# Side-chain swaps in a minibinder against PhnF

The target is the phosphonate metabolism transcriptional regulator PhnF from Ectothiorhodospiraceae, possibly just one domain of it.

Target sequence: MAPADILWRQISNRLADEIAAGIYPPGSRLPTEAALAERFAVNRHTVRRAMAELRTRGLIRIEQGRGTFVQDTLIDYPVSRRTRFSDNVIGADRDPNSIALRNLELPADTEIAQELGLPAGSPVVLIETLRLADGRPLSVTAHYFPAARFRGIGTHFQNTGSVTQALYQMGVRDYFRDTTAVTTRLPDAWEAKHLRQPRSEPILVAHSLNVDAERRPIEYAEGRYAGRRVQFVFHPH

Starting minibinder: MARLKAEHFKGLEVLMPAEKKSEDNYTLTITFKKGEGVDEADAKLKVEELKKDKELTKDIIEVIAAMSGIDPKDLKVEFKYKS

The two are predicted to dock like this:
Amino acid sequence: MAPADILWRQISNRLADEIAAGIYPPGSRLPTEAALAERFAVNRHTVRRAMAELRTRGLIRIEQGRGTFVQDTLIDYPVSRRTRFSDNVIGADRDPNSIALRNLELPADTEIAQELGLPAGSPVVLIETLRLADGRPLSVTAHYFPAARFRGIGTHFQNTGSVTQALYQMGVRDYFRDTTAVTTRLPDAWEAKHLRQPRSEPILVAHSLNVDAERRPIEYAEGRYAGRRVQFVFHPH
Amino acid sequence: MARLKAEHFKGLEVLMPAEKKSEDNYTLTITFKKGEGVDEADAKLKVEELKKDKELTKDIIEVIAAMSGIDPKDLKVEFKYKS
Repeated sequence: MAPADILWRQISNRLADEIAAGIYPPGSRLPTEAALAERFAVNRHTVRRAMAELRTRGLIRIEQGRGTFVQDTLIDYPVSRRTRFSDNVIGADRDPNSIALRNLELPADTEIAQELGLPAGSPVVLIETLRLADGRPLSVTAHYFPAARFRGIGTHFQNTGSVTQALYQMGVRDYFRDTTAVTTRLPDAWEAKHLRQPRSEPILVAHSLNVDAERRPIEYAEGRYAGRRVQFVFHPH
Repeated sequence: MARLKAEHFKGLEVLMPAEKKSEDNYTLTITFKKGEGVDEADAKLKVEELKKDKELTKDIIEVIAAMSGIDPKDLKVEFKYKS
């Protein structure tokens, strides 16, 4: 009969192997301590010790009120000198791992109107996308366009799957990033749901304003990135 | 190679307007957002620590410049705090 301290190590190693084998995928919820105690035919103290070891090794995390989860794997998001800001460029180019969440016209709230140089409530077209890697959400990006100039862009986006191509079809050939802002905050409920992370964990938020050659606003974008999964990587070559 | 994730931006706001502040330079502003319960002296110390963190500053400059299509050599960095 193995002593309890040896037994918890065996359970810890078994669970670590199952995580490595993908039985419990990155970001998934583990069974409860009670369920694991039943599975391994041990007391809950032994399971708790095994789980504490997995947490120390960085293989799992506890989300208060939600349970125990397998730690997310970081996903490198490459940034290069020729790559525009990530979600705007990736959402602008066709991406088979991207899902259109919204494509509609609506009145701009105060912030959107202000950034686009419009009166509050002015109509804008919203194109919003969710990007995934290996089935795991990376980001949600909202792209706002003045409707007075860009009404119809949603149809072009629907046809091409690319904001860049939709802009080209609307007569915009060149545009530049006027402003870039990056910060962190906690997600709201909608963001947490779509990014599949708890509301208690920060997201990275990037705002950008794109302008044409005459410096007229084309697009204001808000990218929200899963803070536990996304790592921006710049290679200086 | 620069690698930045959400924790590297904790308490920070990084802003780069396209307009040059001077004839030759763009200004990248890194602002420490003072949280409630942090006194002004502690916030100033955090800003000084941030100024001395050359690796983080270099990584922020490289990533944000690349995102903005601006050559890092054309950037001037300012550090601020706000309450």

All structures and binding changes here are computed rather than measured, and come from how a structure prediction model rates each variant's interface.

## Step 1: Ile70→Glu

Binder Ile70 sits in a loop, grazing target Arg81. With glutamate there, computed binding goes down sharply, and the model finds no convincing complex. An acid near arginine could form a salt bridge, but losing a hydrophobic side chain may cost more.

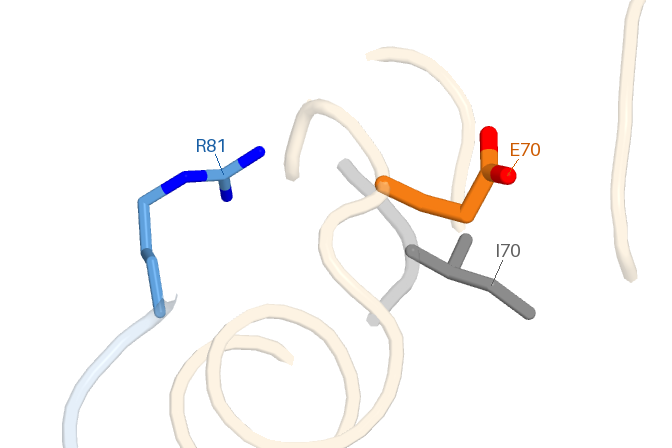
Ile70→Glu beside Arg81, with the old side chain gray, the new one orange and target residues blue. These views use one predicted model apiece and draw its polar contacts as dashes; some don't hold up in repeat predictions, and the text doesn't count them.

## Step 2: Met67→Leu

Met67, in the binder's second helix, rests against target Val79 and Phe232 and makes a backbone hydrogen bond to Arg177. The leucine variant is predicted to bind far more weakly. It keeps the Val79 and Arg177 contacts but loses Phe232, suggesting that methionine's length and flexibility matter.

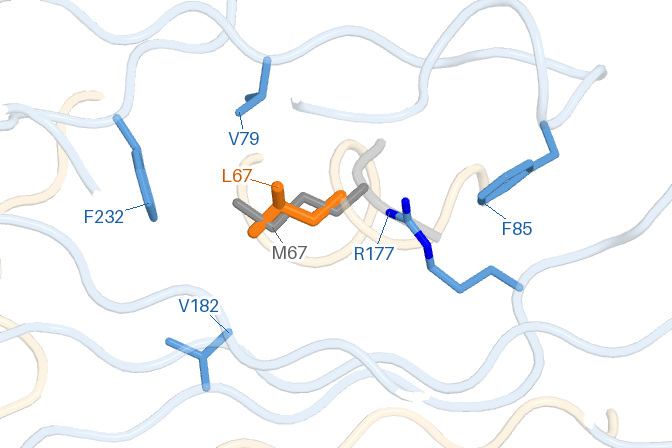
Met67→Leu among target Val79, Arg177 and Phe232.

## Step 3: Lys20→Arg

Lys20, on the binder's second strand, has no lasting contact with the target. The swap is computed to be favorable, and the variant becomes the parent sequence.

Arg20 also stays clear of the target, but the binder repositions. Its Leu4 now packs against target Phe232, and its Ala6 trades Gly227 for Pro202 and Leu204. Binder Lys5 loses target Leu74, and Phe9 loses Val182. The benefit is presumably indirect.

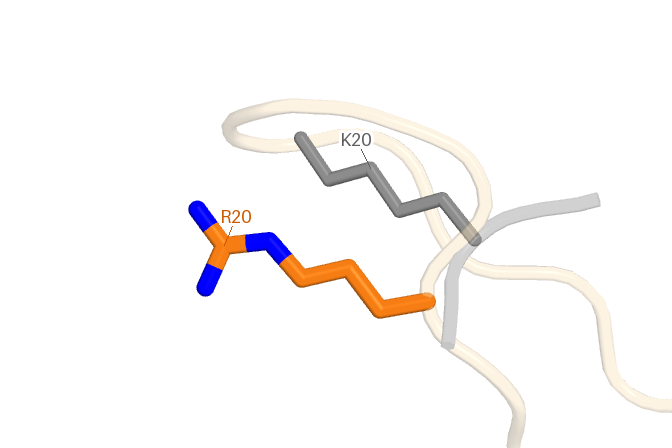
Lys20→Arg, with no target residue near enough to draw.

## Step 4: Pro72→Glu

The binder's loop residue Pro72 only brushes target Arg81. This variant is far inferior by the score and has no reliable placement. So light a contact explains little; proline's rigidity may hold the loop in shape.

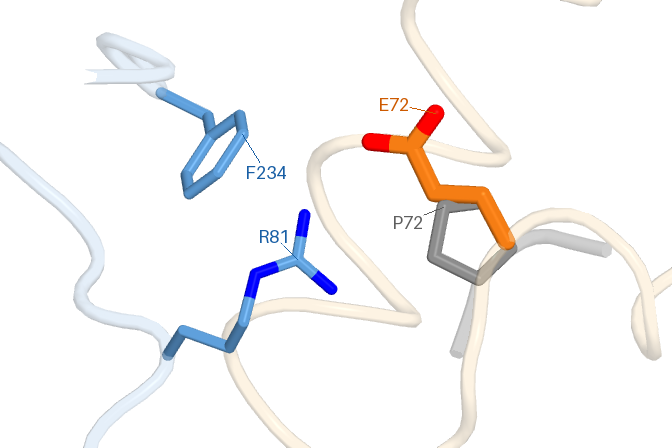
Pro72→Glu near target Arg81 and Phe234.

## Step 5: Val14→Leu

Val14, on the binder's second strand, pairs backbone to backbone with target Thr184, having moved from Val182 since the starting design. By the model, the leucine variant is much less likely to bind, and no clear pose emerges. Valine's β-branched shape favors strands, so leucine may weaken the pairing or crowd it.

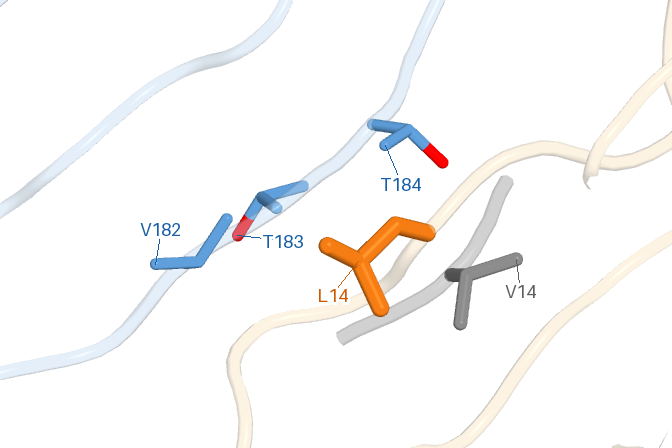
Val14→Leu alongside target Val182, Thr183 and Thr184.

## Step 6: Ala6→Ser

From a binder loop, Ala6 nestles against target Pro202 and Leu204. Serine is computed to be strongly unfavorable, leaving the complex ill defined. Its hydroxyl would probably give up water on this nonpolar patch without gaining a partner.

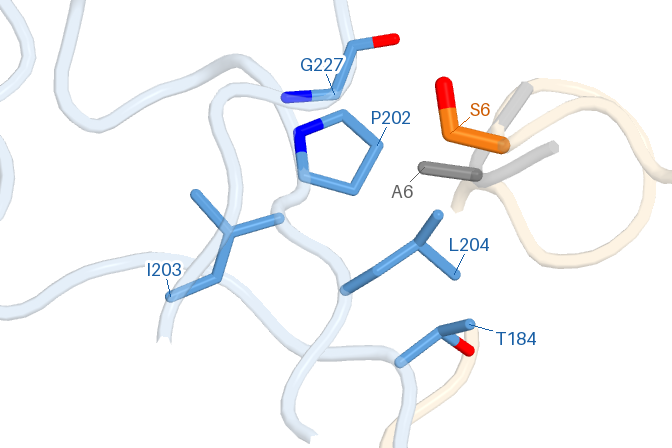
Ala6→Ser facing target Pro202, Ile203 and Leu204.

## Step 7: Leu15→His

Leu15, on the binder's second strand, makes glancing contact with target Val182 and Thr183. Computed binding goes down steeply with histidine, and the model cannot place the binder with confidence. The contacts hardly account for this, though a polar ring might unsettle the strand's own packing.

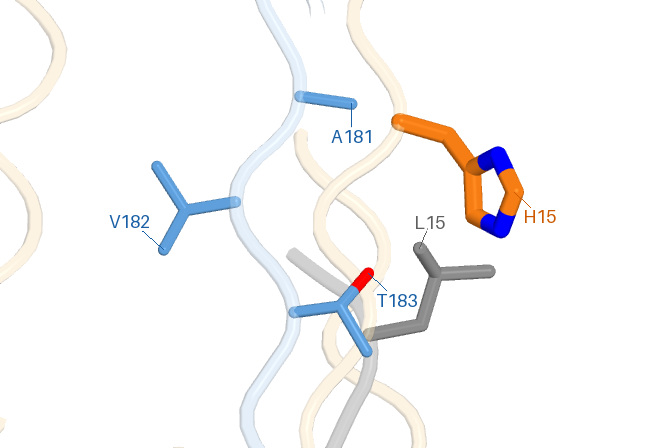
Leu15→His next to target Ala181, Val182 and Thr183.

## Step 8: Ala2→Glu

Ala2, on the binder's first strand, shares a backbone hydrogen bond with target Phe234. The variant is predicted to bind much more weakly, with no dependable pose. Glutamate has the same backbone groups, so the likely trouble is added bulk or charge near the aromatic ring.

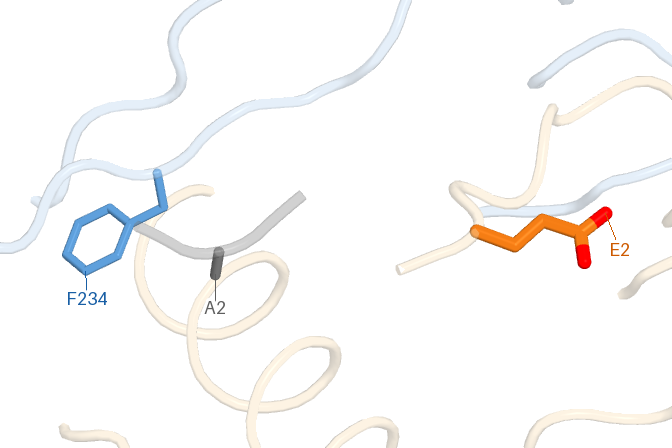
Ala2→Glu beside target Phe234.

## Step 9: Met16→Leu

Met16, on the binder's second strand, meets target Val182 through both backbone pairing and packing. Leucine proves far inferior by the score and yields no trustworthy complex. Both residues are hydrophobic, which points to shape: a branched side chain may not fit where a slender one does.

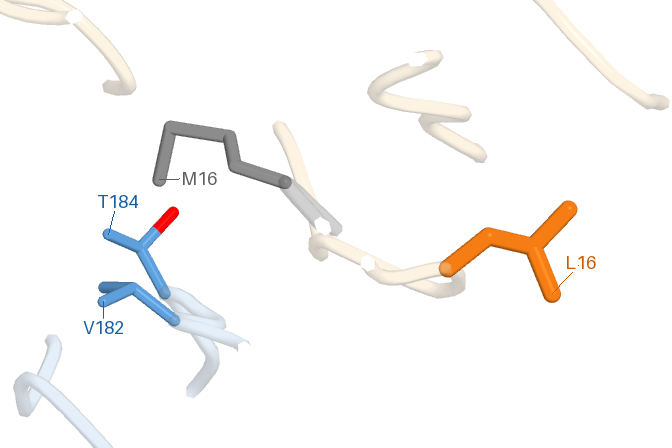
Met16→Leu near target Val182 and Thr184.

## Step 10: Met67→Arg

In the parent sequence, the binder's helical Met67 lies against target Val79, Thr180, Val182 and Phe232, with backbone hydrogen bonds to Arg177 and Thr180. Arginine makes binding much less likely, by the model, and the pose becomes uncertain. It has length but brings charge into a largely nonpolar site. Taken with leucine, this suggests a need for both reach and hydrophobicity.

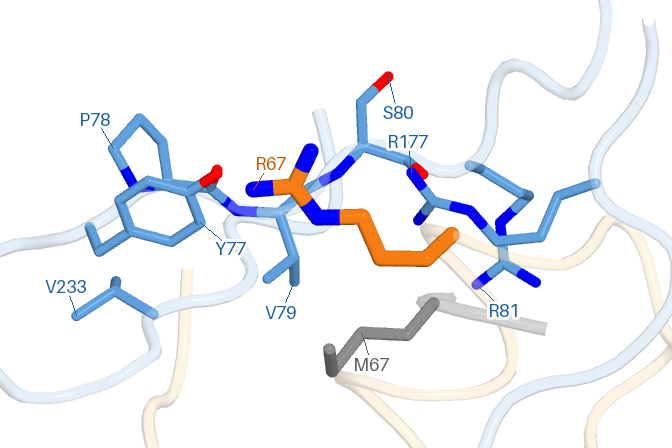
Met67→Arg with target Val79, Arg81, Arg177 and Val233.

## Step 11: Pro17→Lys

Pro17, on the binder's second strand, skims target Thr180 and Ala181. The lysine variant is predicted to bind more tightly and becomes the parent sequence, with Arg20 retained.

Lys17 packs against Ala181. Proline lacks a backbone NH and fits strands poorly, so its removal may help as much as the new contact does.

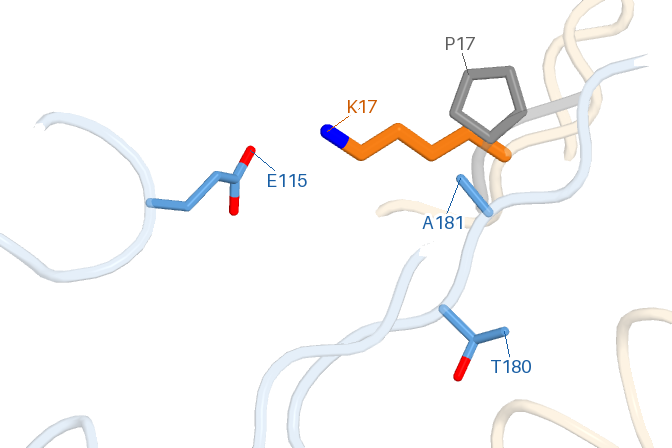
Pro17→Lys near target Glu115, Thr180 and Ala181.

## Step 12: Asp71→Glu

Binder Asp71, in a loop, lightly touches target Arg81. Computed binding is about unchanged, so the parent sequence stays. Glu71 touches Arg81 just as lightly, and the longer acid apparently adds nothing.

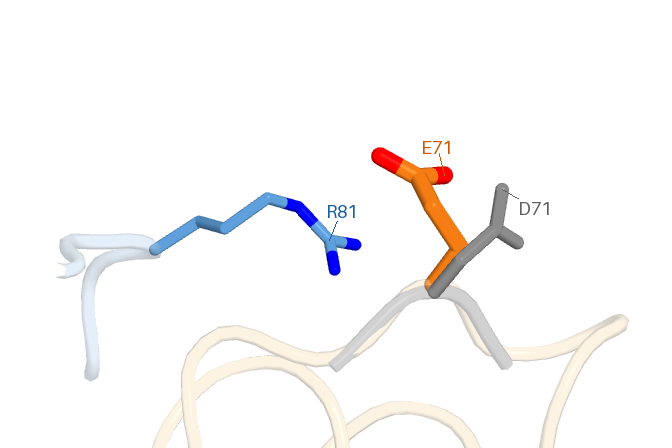
Asp71→Glu beside target Arg81.

## Step 13: Phe9→Leu

The binder's loop residue Phe9 leans on target Thr184. Leucine is roughly equivalent by the score and is not kept. It preserves that contact, so an aromatic ring seems unnecessary.

Other changes may offset one another. Binder Leu4 gains target Leu204 and Met16 gains Thr183, while binder Glu7 approaches the like-charged Glu201 and Ile70 loses a backbone hydrogen bond to Arg81.

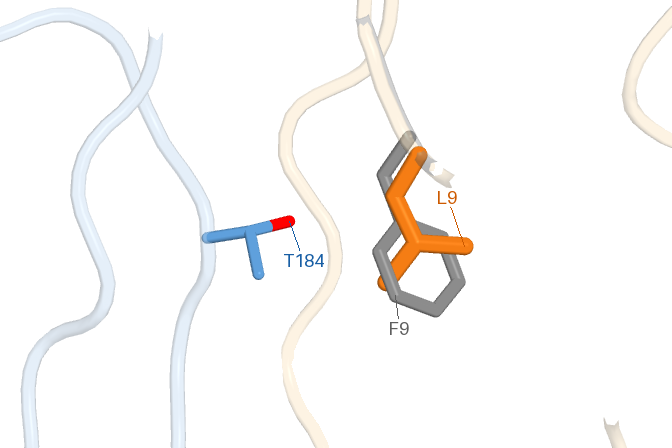
Phe9→Leu against target Thr184.

## Step 14: Lys10→Pro

Lys10, in the same binder loop, forms a salt bridge with target Glu201 and packs against Pro202. The swap is computed to be neutral and is not carried forward. Pro10 makes no persistent target contact, and binder Ala6 loses Leu204. The salt bridge may be worth little, as is common in water, or a stiffer loop may compensate.

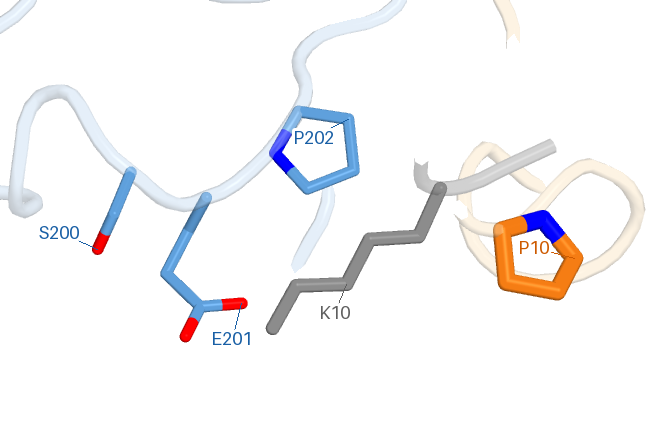
Lys10→Pro near target Ser200, Glu201 and Pro202.

## Step 15: Glu62→Asn

Glu62, in the binder's second helix, is in marginal contact with target Arg81 and Phe234. Predicted binding holds level, and the parent sequence is retained. Asn62 grazes only Phe234, suggesting that the negative charge contributes little.

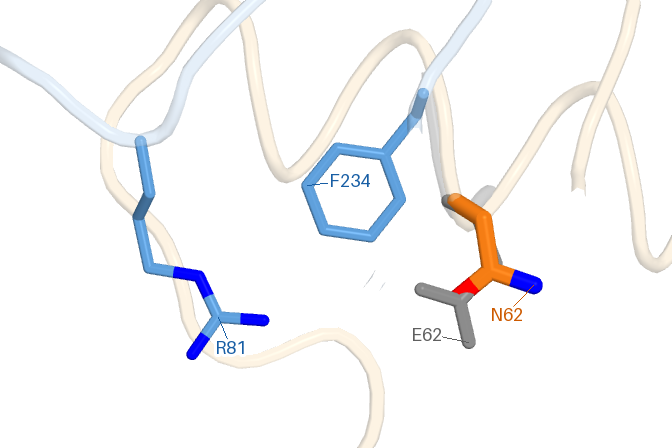
Glu62→Asn near target Arg81 and Phe234.

## Step 16: Ser68→Ala

Ser68, on the same binder helix, brushes target Thr83 and Thr180. By the model, the variant is about as likely to bind, and it is set aside. Ala68 still skims Thr180, and binder Ala18 gains a backbone pairing with that residue. The hydroxyl appears dispensable.

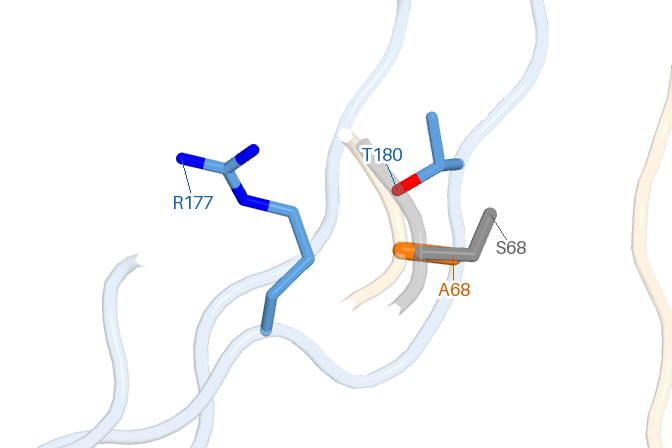
Ser68→Ala near target Arg177 and Thr180.

## Step 17: Leu4→Arg

Leu4, on the binder's first strand, pairs with the backbone of target Phe232 and also packs against that residue. Arginine is computed to be highly unfavorable, and no credible arrangement is found. A long, charged side chain probably suits this hydrophobic spot poorly.

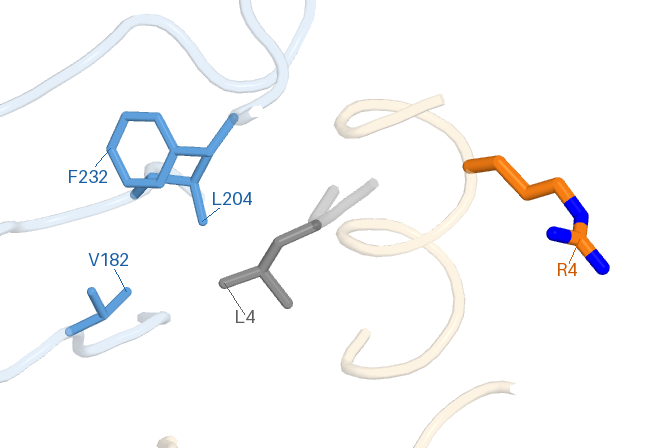
Leu4→Arg among target Val182, Leu204 and Phe232.

## Step 18: Lys5→Phe

Lys5, also on the binder's first strand, lies against target Leu74 and Gln231. With phenylalanine, computed binding goes down markedly.

The binder moves, and Phe5 lands on target Thr184 and Leu204. Binder Met1 leaves Val233 and His235 to pair with Gly227, while Ala2 exchanges its Phe234 backbone bond for packing on Ile203 and Leu204. The ring may draw the strand toward another hydrophobic patch at the expense of its original pairing.

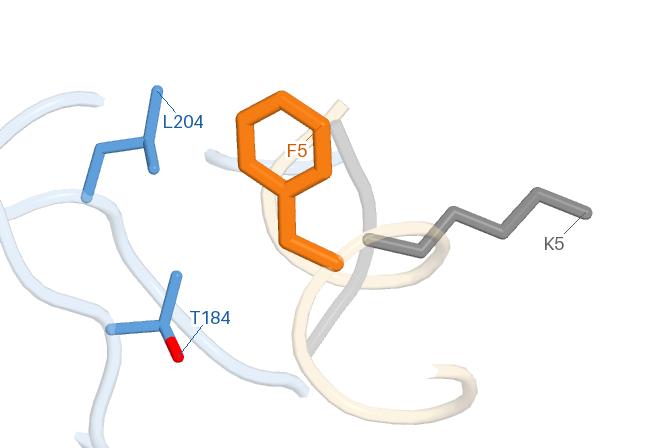
Lys5→Phe with target Thr184 and Leu204.

## The resulting design

The best design carries Lys20→Arg/Pro17→Lys. It is far superior to the start by the score, and its modelled interface is confident.

Final sequence: MARLKAEHFKGLEVLMKAERKSEDNYTLTITFKKGEGVDEADAKLKVEELKKDKELTKDIIEVIAAMSGIDPKDLKVEFKYKS

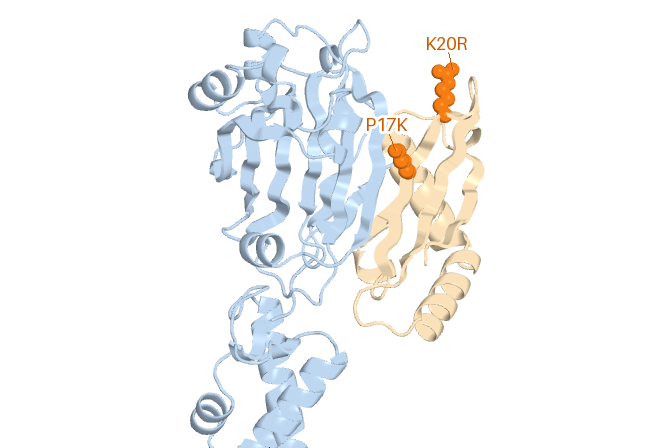
The final complex, with the target pale blue, the binder pale orange and the side chains of Lys17 and Arg20 as orange spheres.

## What the predictions favor against PhnF

The predictions favor a binder that pairs backbones with target strands: binder Ala2 and Leu4 with Phe234 and Phe232, and binder Val14 and Met16 with Thr184 and Val182. Along these strands, the preferred side chains are small at position 2, hydrophobic at 4 and 15, β-branched at 14 and slender at 16. Lysine is preferred to phenylalanine at 5 and to proline at 17. Arginine is preferred to lysine at 20, for no reason visible in its own contacts.

The modelled interface also relies on close nonpolar fits. Binder Ala6 suits target Pro202 and Leu204, and binder Met67 spans Val79, Val182 and Phe232. Binder positions 9, 10, 62, 68 and 71 tolerate the swaps tried.

By these predictions, avoid charge at binder positions 2, 4 and 67, polar replacements at 6 and 15, and glutamate in place of Ile70 or Pro72, despite the nearby target Arg81. Leucine is also disfavored at 14, 16 and 67, where shape appears to matter as well as hydrophobicity.